A phenylalanine projects from a short helix of the target, an Lcl C-terminal domain-containing protein from Xanthomonadales, with a leucine beside it and two tryptophans nearby. A 90-residue minibinder was modelled against this surface, with three helices and a long loop between the first two.

Target sequence: MKRFTDNGDGTVTDTLTGLMWTKATVATGKTHKQAIAAAKKLDVAGHKDWRMPTVEELFLLADRSRIRPAIDVEAFPDTQNDWYWTSTDSAWAPSCAWIVSFSGGSASSGGRNYKACVRAVRVVSAGQ

Starting binder: NEIVEIYKKNIENQVELYAKGKLAFINPEDKGSGGGESPDAQREELLEFLKSLQSFLKKKLEEAKDDPEKSEIFQEIIDVLQEQIDKLEQ

The structures and binding effects below all came from computation, and none is an experimental finding. Each candidate was built on the current lead and compared with it, beginning with the starting binder.

## Candidate 1: G32A/E48D

The way I see it, G32A/E48D was a non-event for predicted binding. The binder's E48, on helix 2, had rested against the target's W92 and hydrogen-bonded to it, while the shorter aspartate fell out of reach. Loop position 32 lost only a glancing contact. The bond to W92 looked dispensable.

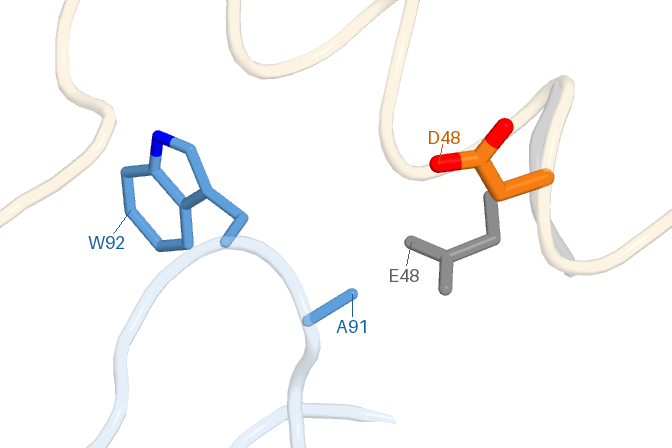
E48D near the target's A91 and W92, with the old side chain gray, the new one orange and target residues blue. The close-ups each come from a single predicted structure, whose polar contacts are dashed; a bond that most other predictions lack is treated as absent in the text.

## Candidate 2: A24M/L53Y

With A24M/L53Y, predicted affinity fell. Binder loop position 24 kept its backbone hydrogen bond to the target's S108. On helix 2, Y53 met the same target residues as leucine had (E56, F59 and L60), but the binder's K60 stopped leaning on the target's T17. Tyrosine may have been too bulky, though the contacts did not settle the cause.

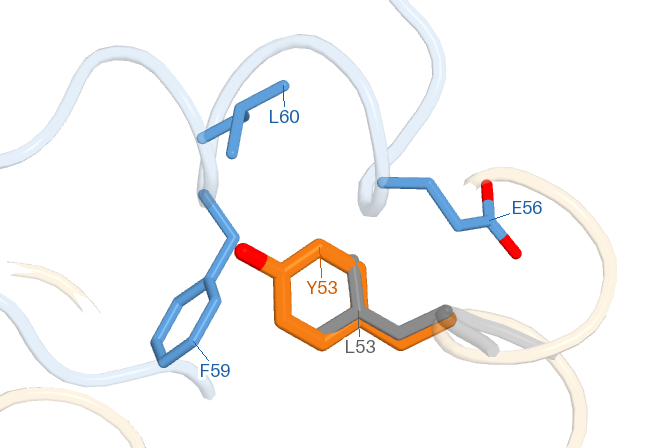
L53Y with the target's E56, F59 and L60.

## Candidate 3: F25L/E48K

After F25L/E48K, computed binding was essentially unchanged. In the loop, L25 stayed against the target's S109 and added C96, while K48 traded the target's W92 for A91. Even a charge reversal was tolerated at binder position 48, which suggested an exposed spot on the rim.

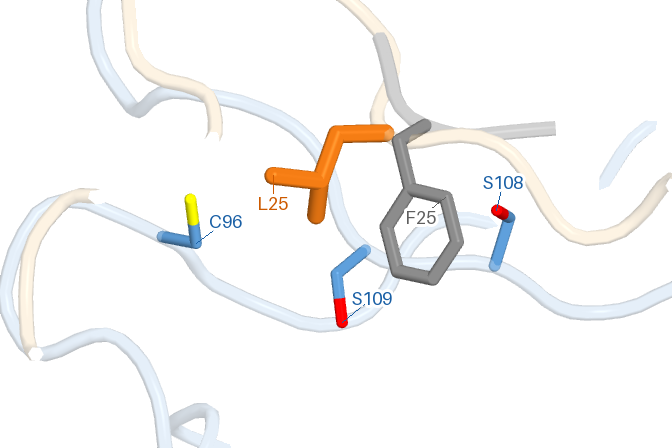
F25L with the target's C96, S108 and S109.

## Candidate 4: L17M/N27D/E48K/L53K

I read L17M/N27D/E48K/L53K as a large loss for predicted binding. K53 held the target's F59 but let go of E56 and L60, and the binder's F56 also lost the target's L60. Binder positions 17 and 27 had only marginal contacts, and K48 had just been tolerated. My main suspect was the charge placed at 53, in a hydrophobic cluster.

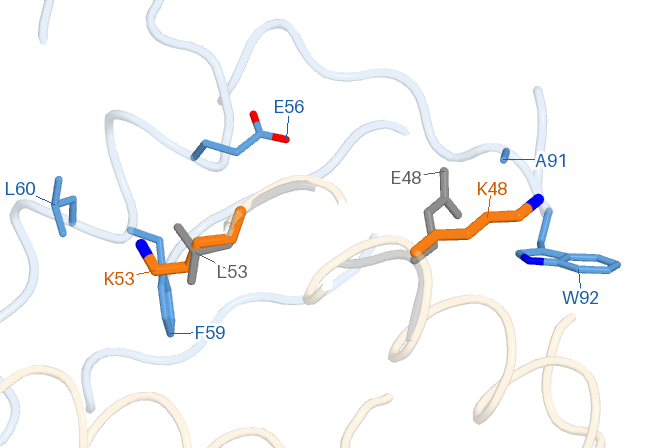
L53K and E48K with the target's E56, F59, L60, A91 and W92.

## Candidate 5: L17V/S33F

With L17V/S33F, modelled affinity rose, and this became the current lead. On helix 1, V17 brushed the target's S106 just as leucine had. In the loop, F33 gave up serine's backbone hydrogen bond to the target's S95 and found no lasting partner. These contacts did not explain the gain, and neither edit could be credited alone.

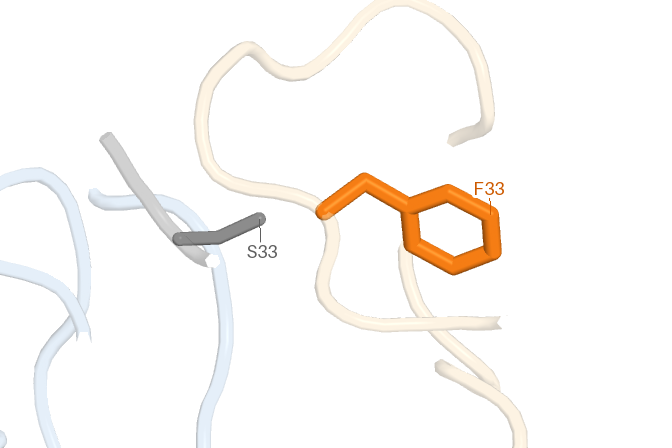
S33F, with the old binder laid onto the new pose and no target residue close enough to draw.

## Candidate 6: Q14L/E29D

Following Q14L/E29D, predicted binding deteriorated. On helix 1, Q14 had lain against the target's F59 and A107 while hydrogen-bonding to the A107 backbone. Leucine kept the packing but could not make that bond, and the binder's F49 lost A107 too. Loop position 29 was unengaged either way, so the missing amide was the likelier cause.

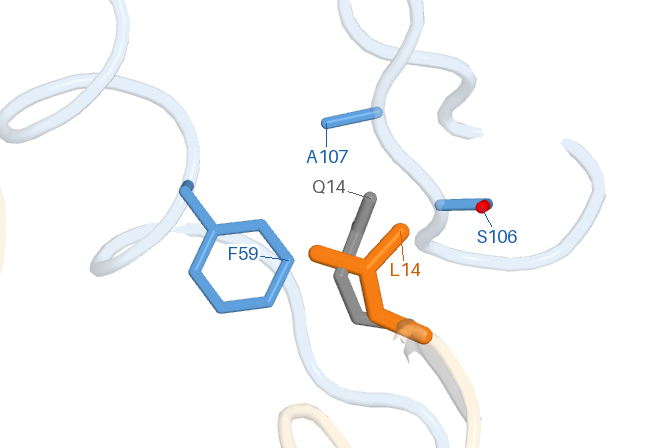
Q14L with the target's F59, S106 and A107.

## Candidate 7: E48I/L57K

E48I/L57K came out as a heavy loss in the prediction. I48 swapped a hydrogen bond to the target's W92 for nonpolar contact. Further along helix 2, K57 left the target's L60 for a salt bridge with its E56, and the binder's Y7 lost its bonds to the target's R3 and L60 backbone. The ion pair apparently could not pay for disturbing the packing around that leucine.

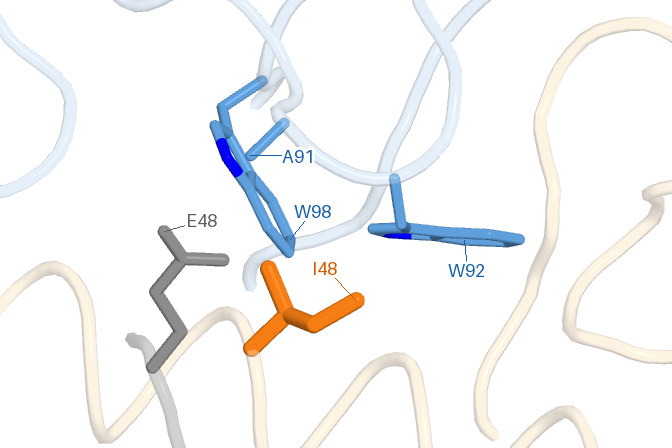
E48I with the target's A91, W92 and W98.

## Candidate 8: N13Y/Q14F/G32E/E44Q

With N13Y/Q14F/G32E/E44Q, computed affinity dropped. On helix 1, Y13 stayed against the target's R64 and reached S106, but lost asparagine's hydrogen bond. F14 added the target's W98 yet gave up the bond to A107, which the binder's F49 again stopped touching. E32 and Q44 both disengaged. The cause was not isolated, although position 14 echoed candidate 6.

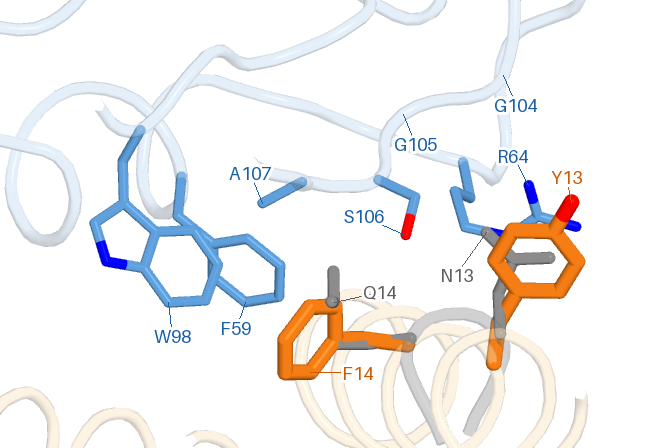
Q14F and N13Y with target residues including F59, R64, W98, S106 and A107.

## Candidate 9: N13D/E44Q/F49Y/L53A

For N13D/E44Q/F49Y/L53A, predicted binding deteriorated sharply. D13 formed a salt bridge with the target's R64, Q44 left W92, and Y49 kept phenylalanine's neighbours on the target: V55, F59, W98 and A107. A53, however, lost F59 and L60 and only grazed E56. Alanine probably left a gap, and burying a hydroxyl at 49 may have added to the cost.

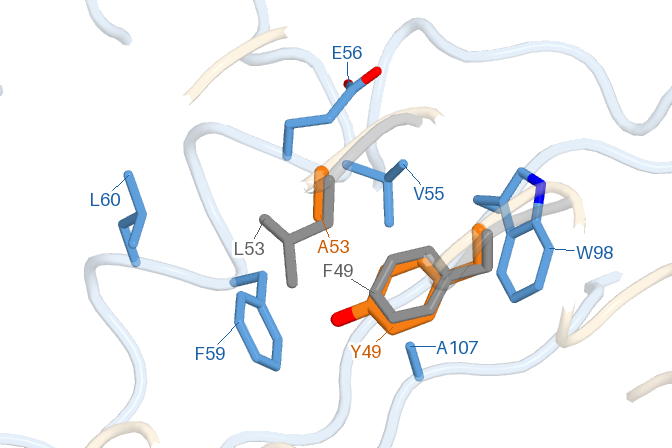
F49Y and L53A with the target's V55, E56, F59, L60, W98 and A107.

## Candidate 10: I3H/I11F

The way I see it, I3H/I11F was a loss for modelled binding. Near the start of helix 1, isoleucine had sat against the target's M1 and R3, whereas H3 only skimmed M1. F11 reached the target's F59 and L60, but the binder settled differently, breaking Y7's hydrogen bonds and separating I6 from the target's D63. The larger ring may have wedged the helix aside.

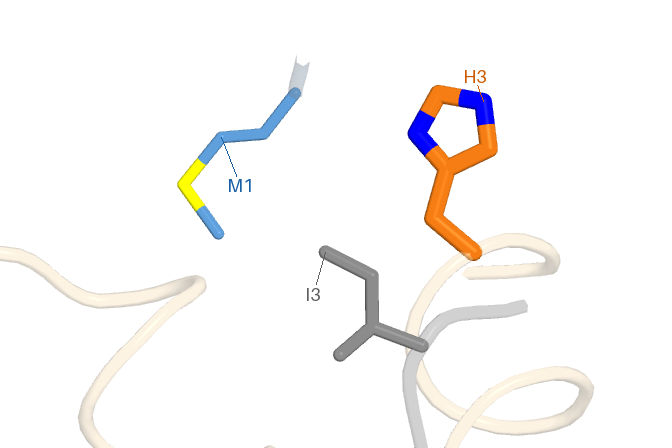
I3H near the target's M1, with the old binder laid onto the new pose.

## Candidate 11: E45N/F74R

With E45N/F74R, predicted affinity fell steeply. On helix 2, E45 had spanned the target's W92 and W98 and hydrogen-bonded to S109, while the shorter asparagine kept only W92. On helix 3, R74 stayed against the target's L16 and bonded to its backbone, but brought charge to a nonpolar contact. Either edit could have done the damage.

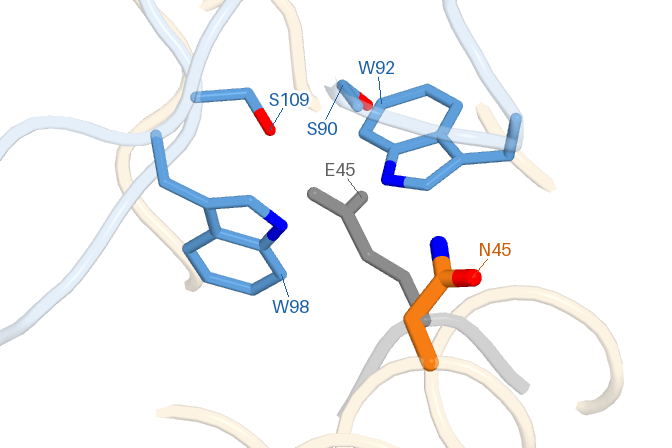
E45N with the target's S90, W92, W98 and S109.

## Candidate 12: N13Y/I26V

After N13Y/I26V, computed binding held about level. Y13 exchanged the hydrogen bond to the target's R64 for broader contact across R64, G104 and S106, plausibly an even trade. Loop position 26 had touched the target in the starting binder, but was free in the current lead and stayed so as valine.

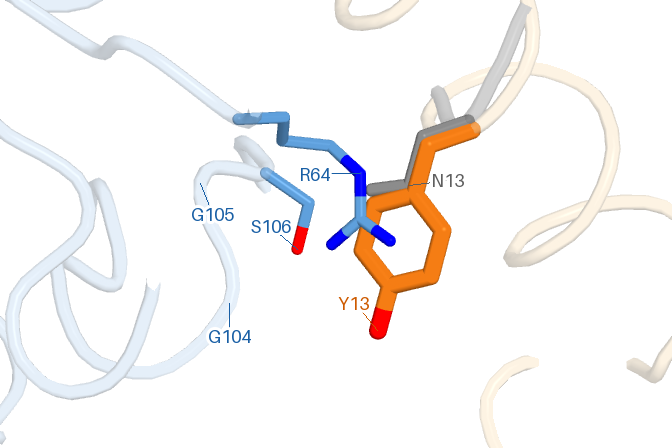
N13Y with the target's R64, G104, G105 and S106.

## Candidate 13: I6M/I26K/E69D/F74L

I would call I6M/I26K/E69D/F74L neutral for predicted binding. M6 still met the target's D63, K26 remained free, and D69 lost glutamate's hold on the target's M1 at no evident cost. L74 kept the target's L16, suggesting that an uncharged, nonpolar side chain sufficed there without a ring.

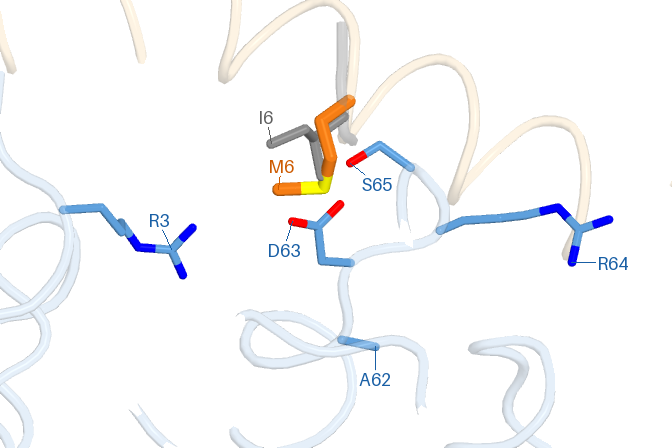
I6M with the target's R3, A62, D63, R64 and S65.

## Candidate 14: K9I/Q14K/D30Y/L53I

With K9I/Q14K/D30Y/L53I, modelled affinity plunged. I9 added the target's F59, and loop residue 30 moved from the target's G111 to A93 and C96. But K14 disengaged entirely, and the beta-branched I53 missed the target's L60. The binder repositioned, and its N10 lost the target's F59 and A62 backbone. Disturbing positions 14 and 53 together probably unseated it.

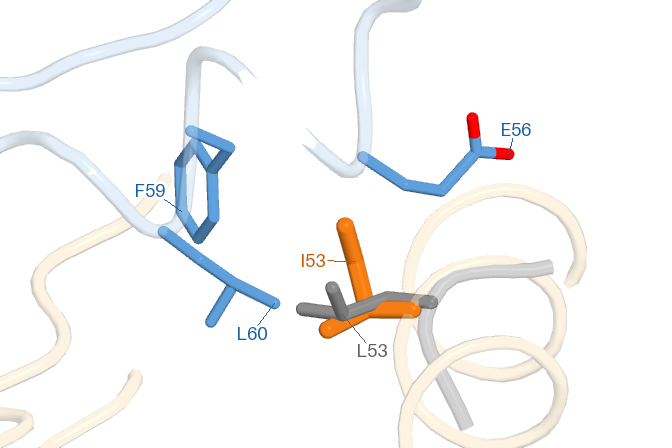
L53I with the target's E56, F59 and L60.

## Candidate 15: F25I/F56A

Following F25I/F56A, predicted binding was much the same. On helix 2, A56 kept the target's E56 but lost E57 and L60. In the loop, I25 lay against the target's W83, I99 and Y114 and paired backbone to backbone with S109 and G111, although the binder's E45 lost its bond to S109. Loop gains may have masked losses on the helix.

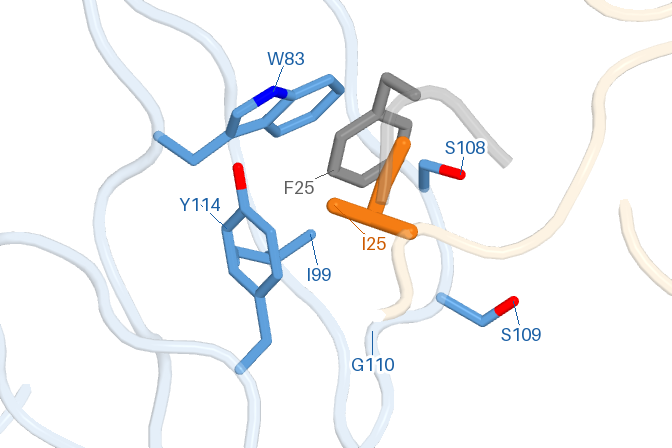
F25I with target residues including W83, I99, S109 and Y114, with the old binder laid onto the new pose.

## Candidate 16: Q14F/E48A

To my eye, Q14F/E48A was a loss for computed binding. F14 covered the target's F59 and A107 without the backbone hydrogen bond. The binder's F49 again lost A107, and its E45 no longer bonded to S109. A48 left the target's W92, but that loss had been tolerated before, so I suspected position 14.

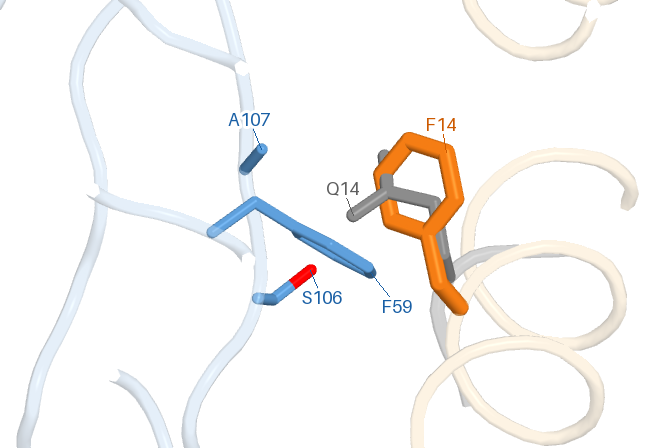
Q14F with the target's F59, S106 and A107.

## Candidate 17: Y7Q/N13Y/N27D/E29D

With Y7Q/N13Y/N27D/E29D, predicted affinity rose, making this the current lead. On helix 1, Q7 gave up the target's R3 but kept its contact and backbone bond with L60, while Y13 spread over the target's R64 and G104 through S106.

The previously idle loop positions 27 and 29 both formed salt bridges with the target's R68, and D27 also hydrogen-bonded to S103. The binder's D30 bonded to the target's S101, and F33 now met W83 and Y114. A better anchored loop was a plausible explanation. Still, neither aspartate had reached R68 when tried separately in candidates 4 and 6, and no edit was isolated.

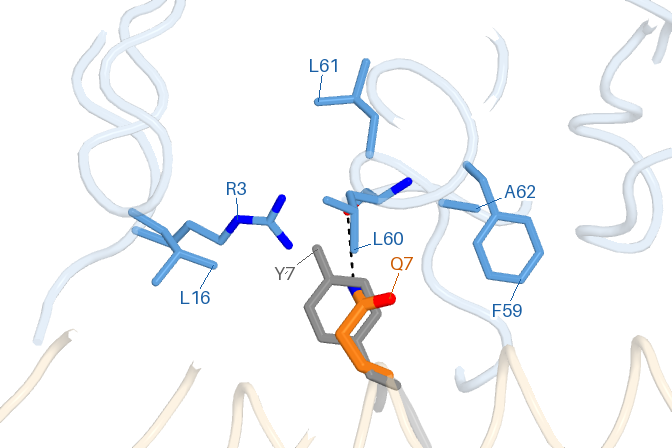
Y7Q with target residues including R3, L16, F59 and L60.

## Candidate 18: A24G/G35E

After A24G/G35E, modelled binding stayed about where it was. Neither loop position engaged the target consistently before or after, which probably explains why added flexibility and charge mattered so little.

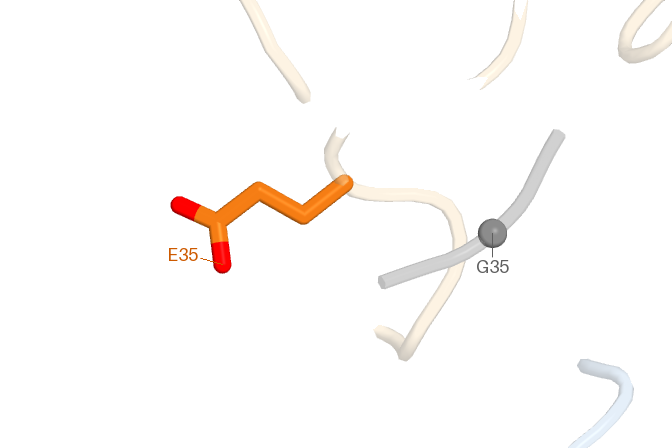
G35E, with the old binder laid onto the new pose and no target residue near enough to show.

## Candidate 19: I11T/F49S

I read I11T/F49S as a loss for predicted binding. Binder position 11 only brushed the target's F59 either way. F49 had filled the space among the target's V55, F59, W98 and A107, and serine retained only W98. The emptied hydrophobic pocket was the likely cause.

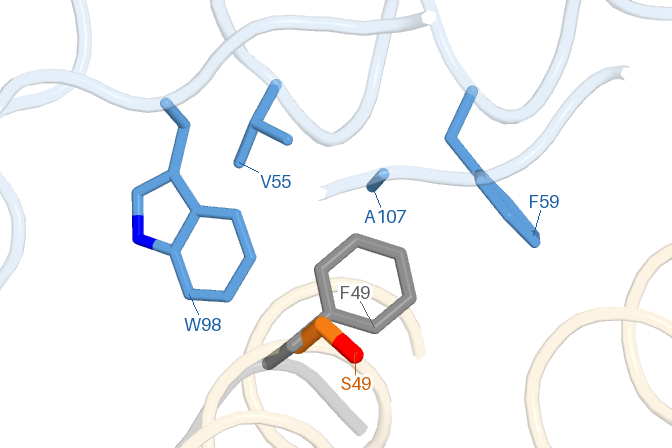
F49S with the target's V55, F59, W98 and A107.

## What the target wants

The best design overall was candidate 17, which carried Y7Q/N13Y/L17V/N27D/E29D/S33F. It was predicted to bind better than the starting binder, with a confidently modelled interface.

Final binder: NEIVEIQKKNIEYQVEVYAKGKLAFIDPDDKGFGGGESPDAQREELLEFLKSLQSFLKKKLEEAKDDPEKSEIFQEIIDVLQEQIDKLEQ

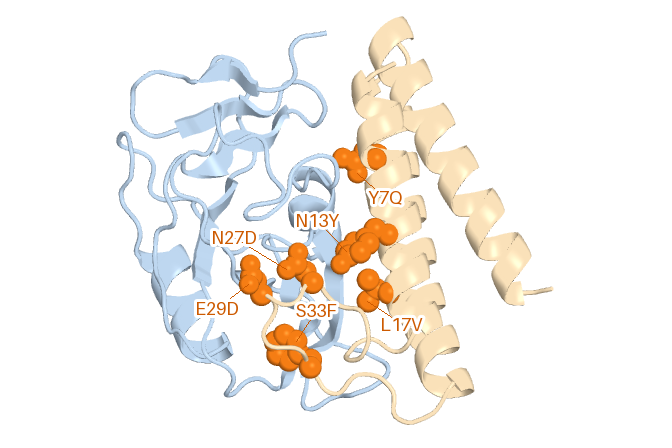
The whole final complex, with the target pale blue, the binder pale orange and side chains that differ from the start as orange spheres.

The predictions favored a fitted hydrophobic core around the target's F59 and L60, supplied by the binder's F49, L53 and L57. Every candidate that replaced L53 fared worse, whether with tyrosine, lysine, alanine or isoleucine, though always alongside other edits. Beside that core, they favored glutamine at binder position 14, which could both cover the target's F59 and bond to the A107 backbone.

Further out, the favored design had N10 and Q7 bonding to the target's backbone, a long E45 reaching its W98 and S109, and a nonpolar residue at binder position 74 against its L16. In the loop, aspartates at 27 and 29 faced the target's R68, and F33 lay against its W83 and Y114. Binder positions 26 and 48 appeared forgiving.

The predictions argued against putting charge at binder positions 53, 57 or 74, shrinking 49 or 53, crowding 11, or giving up the amide at 14, even for more hydrophobic contact.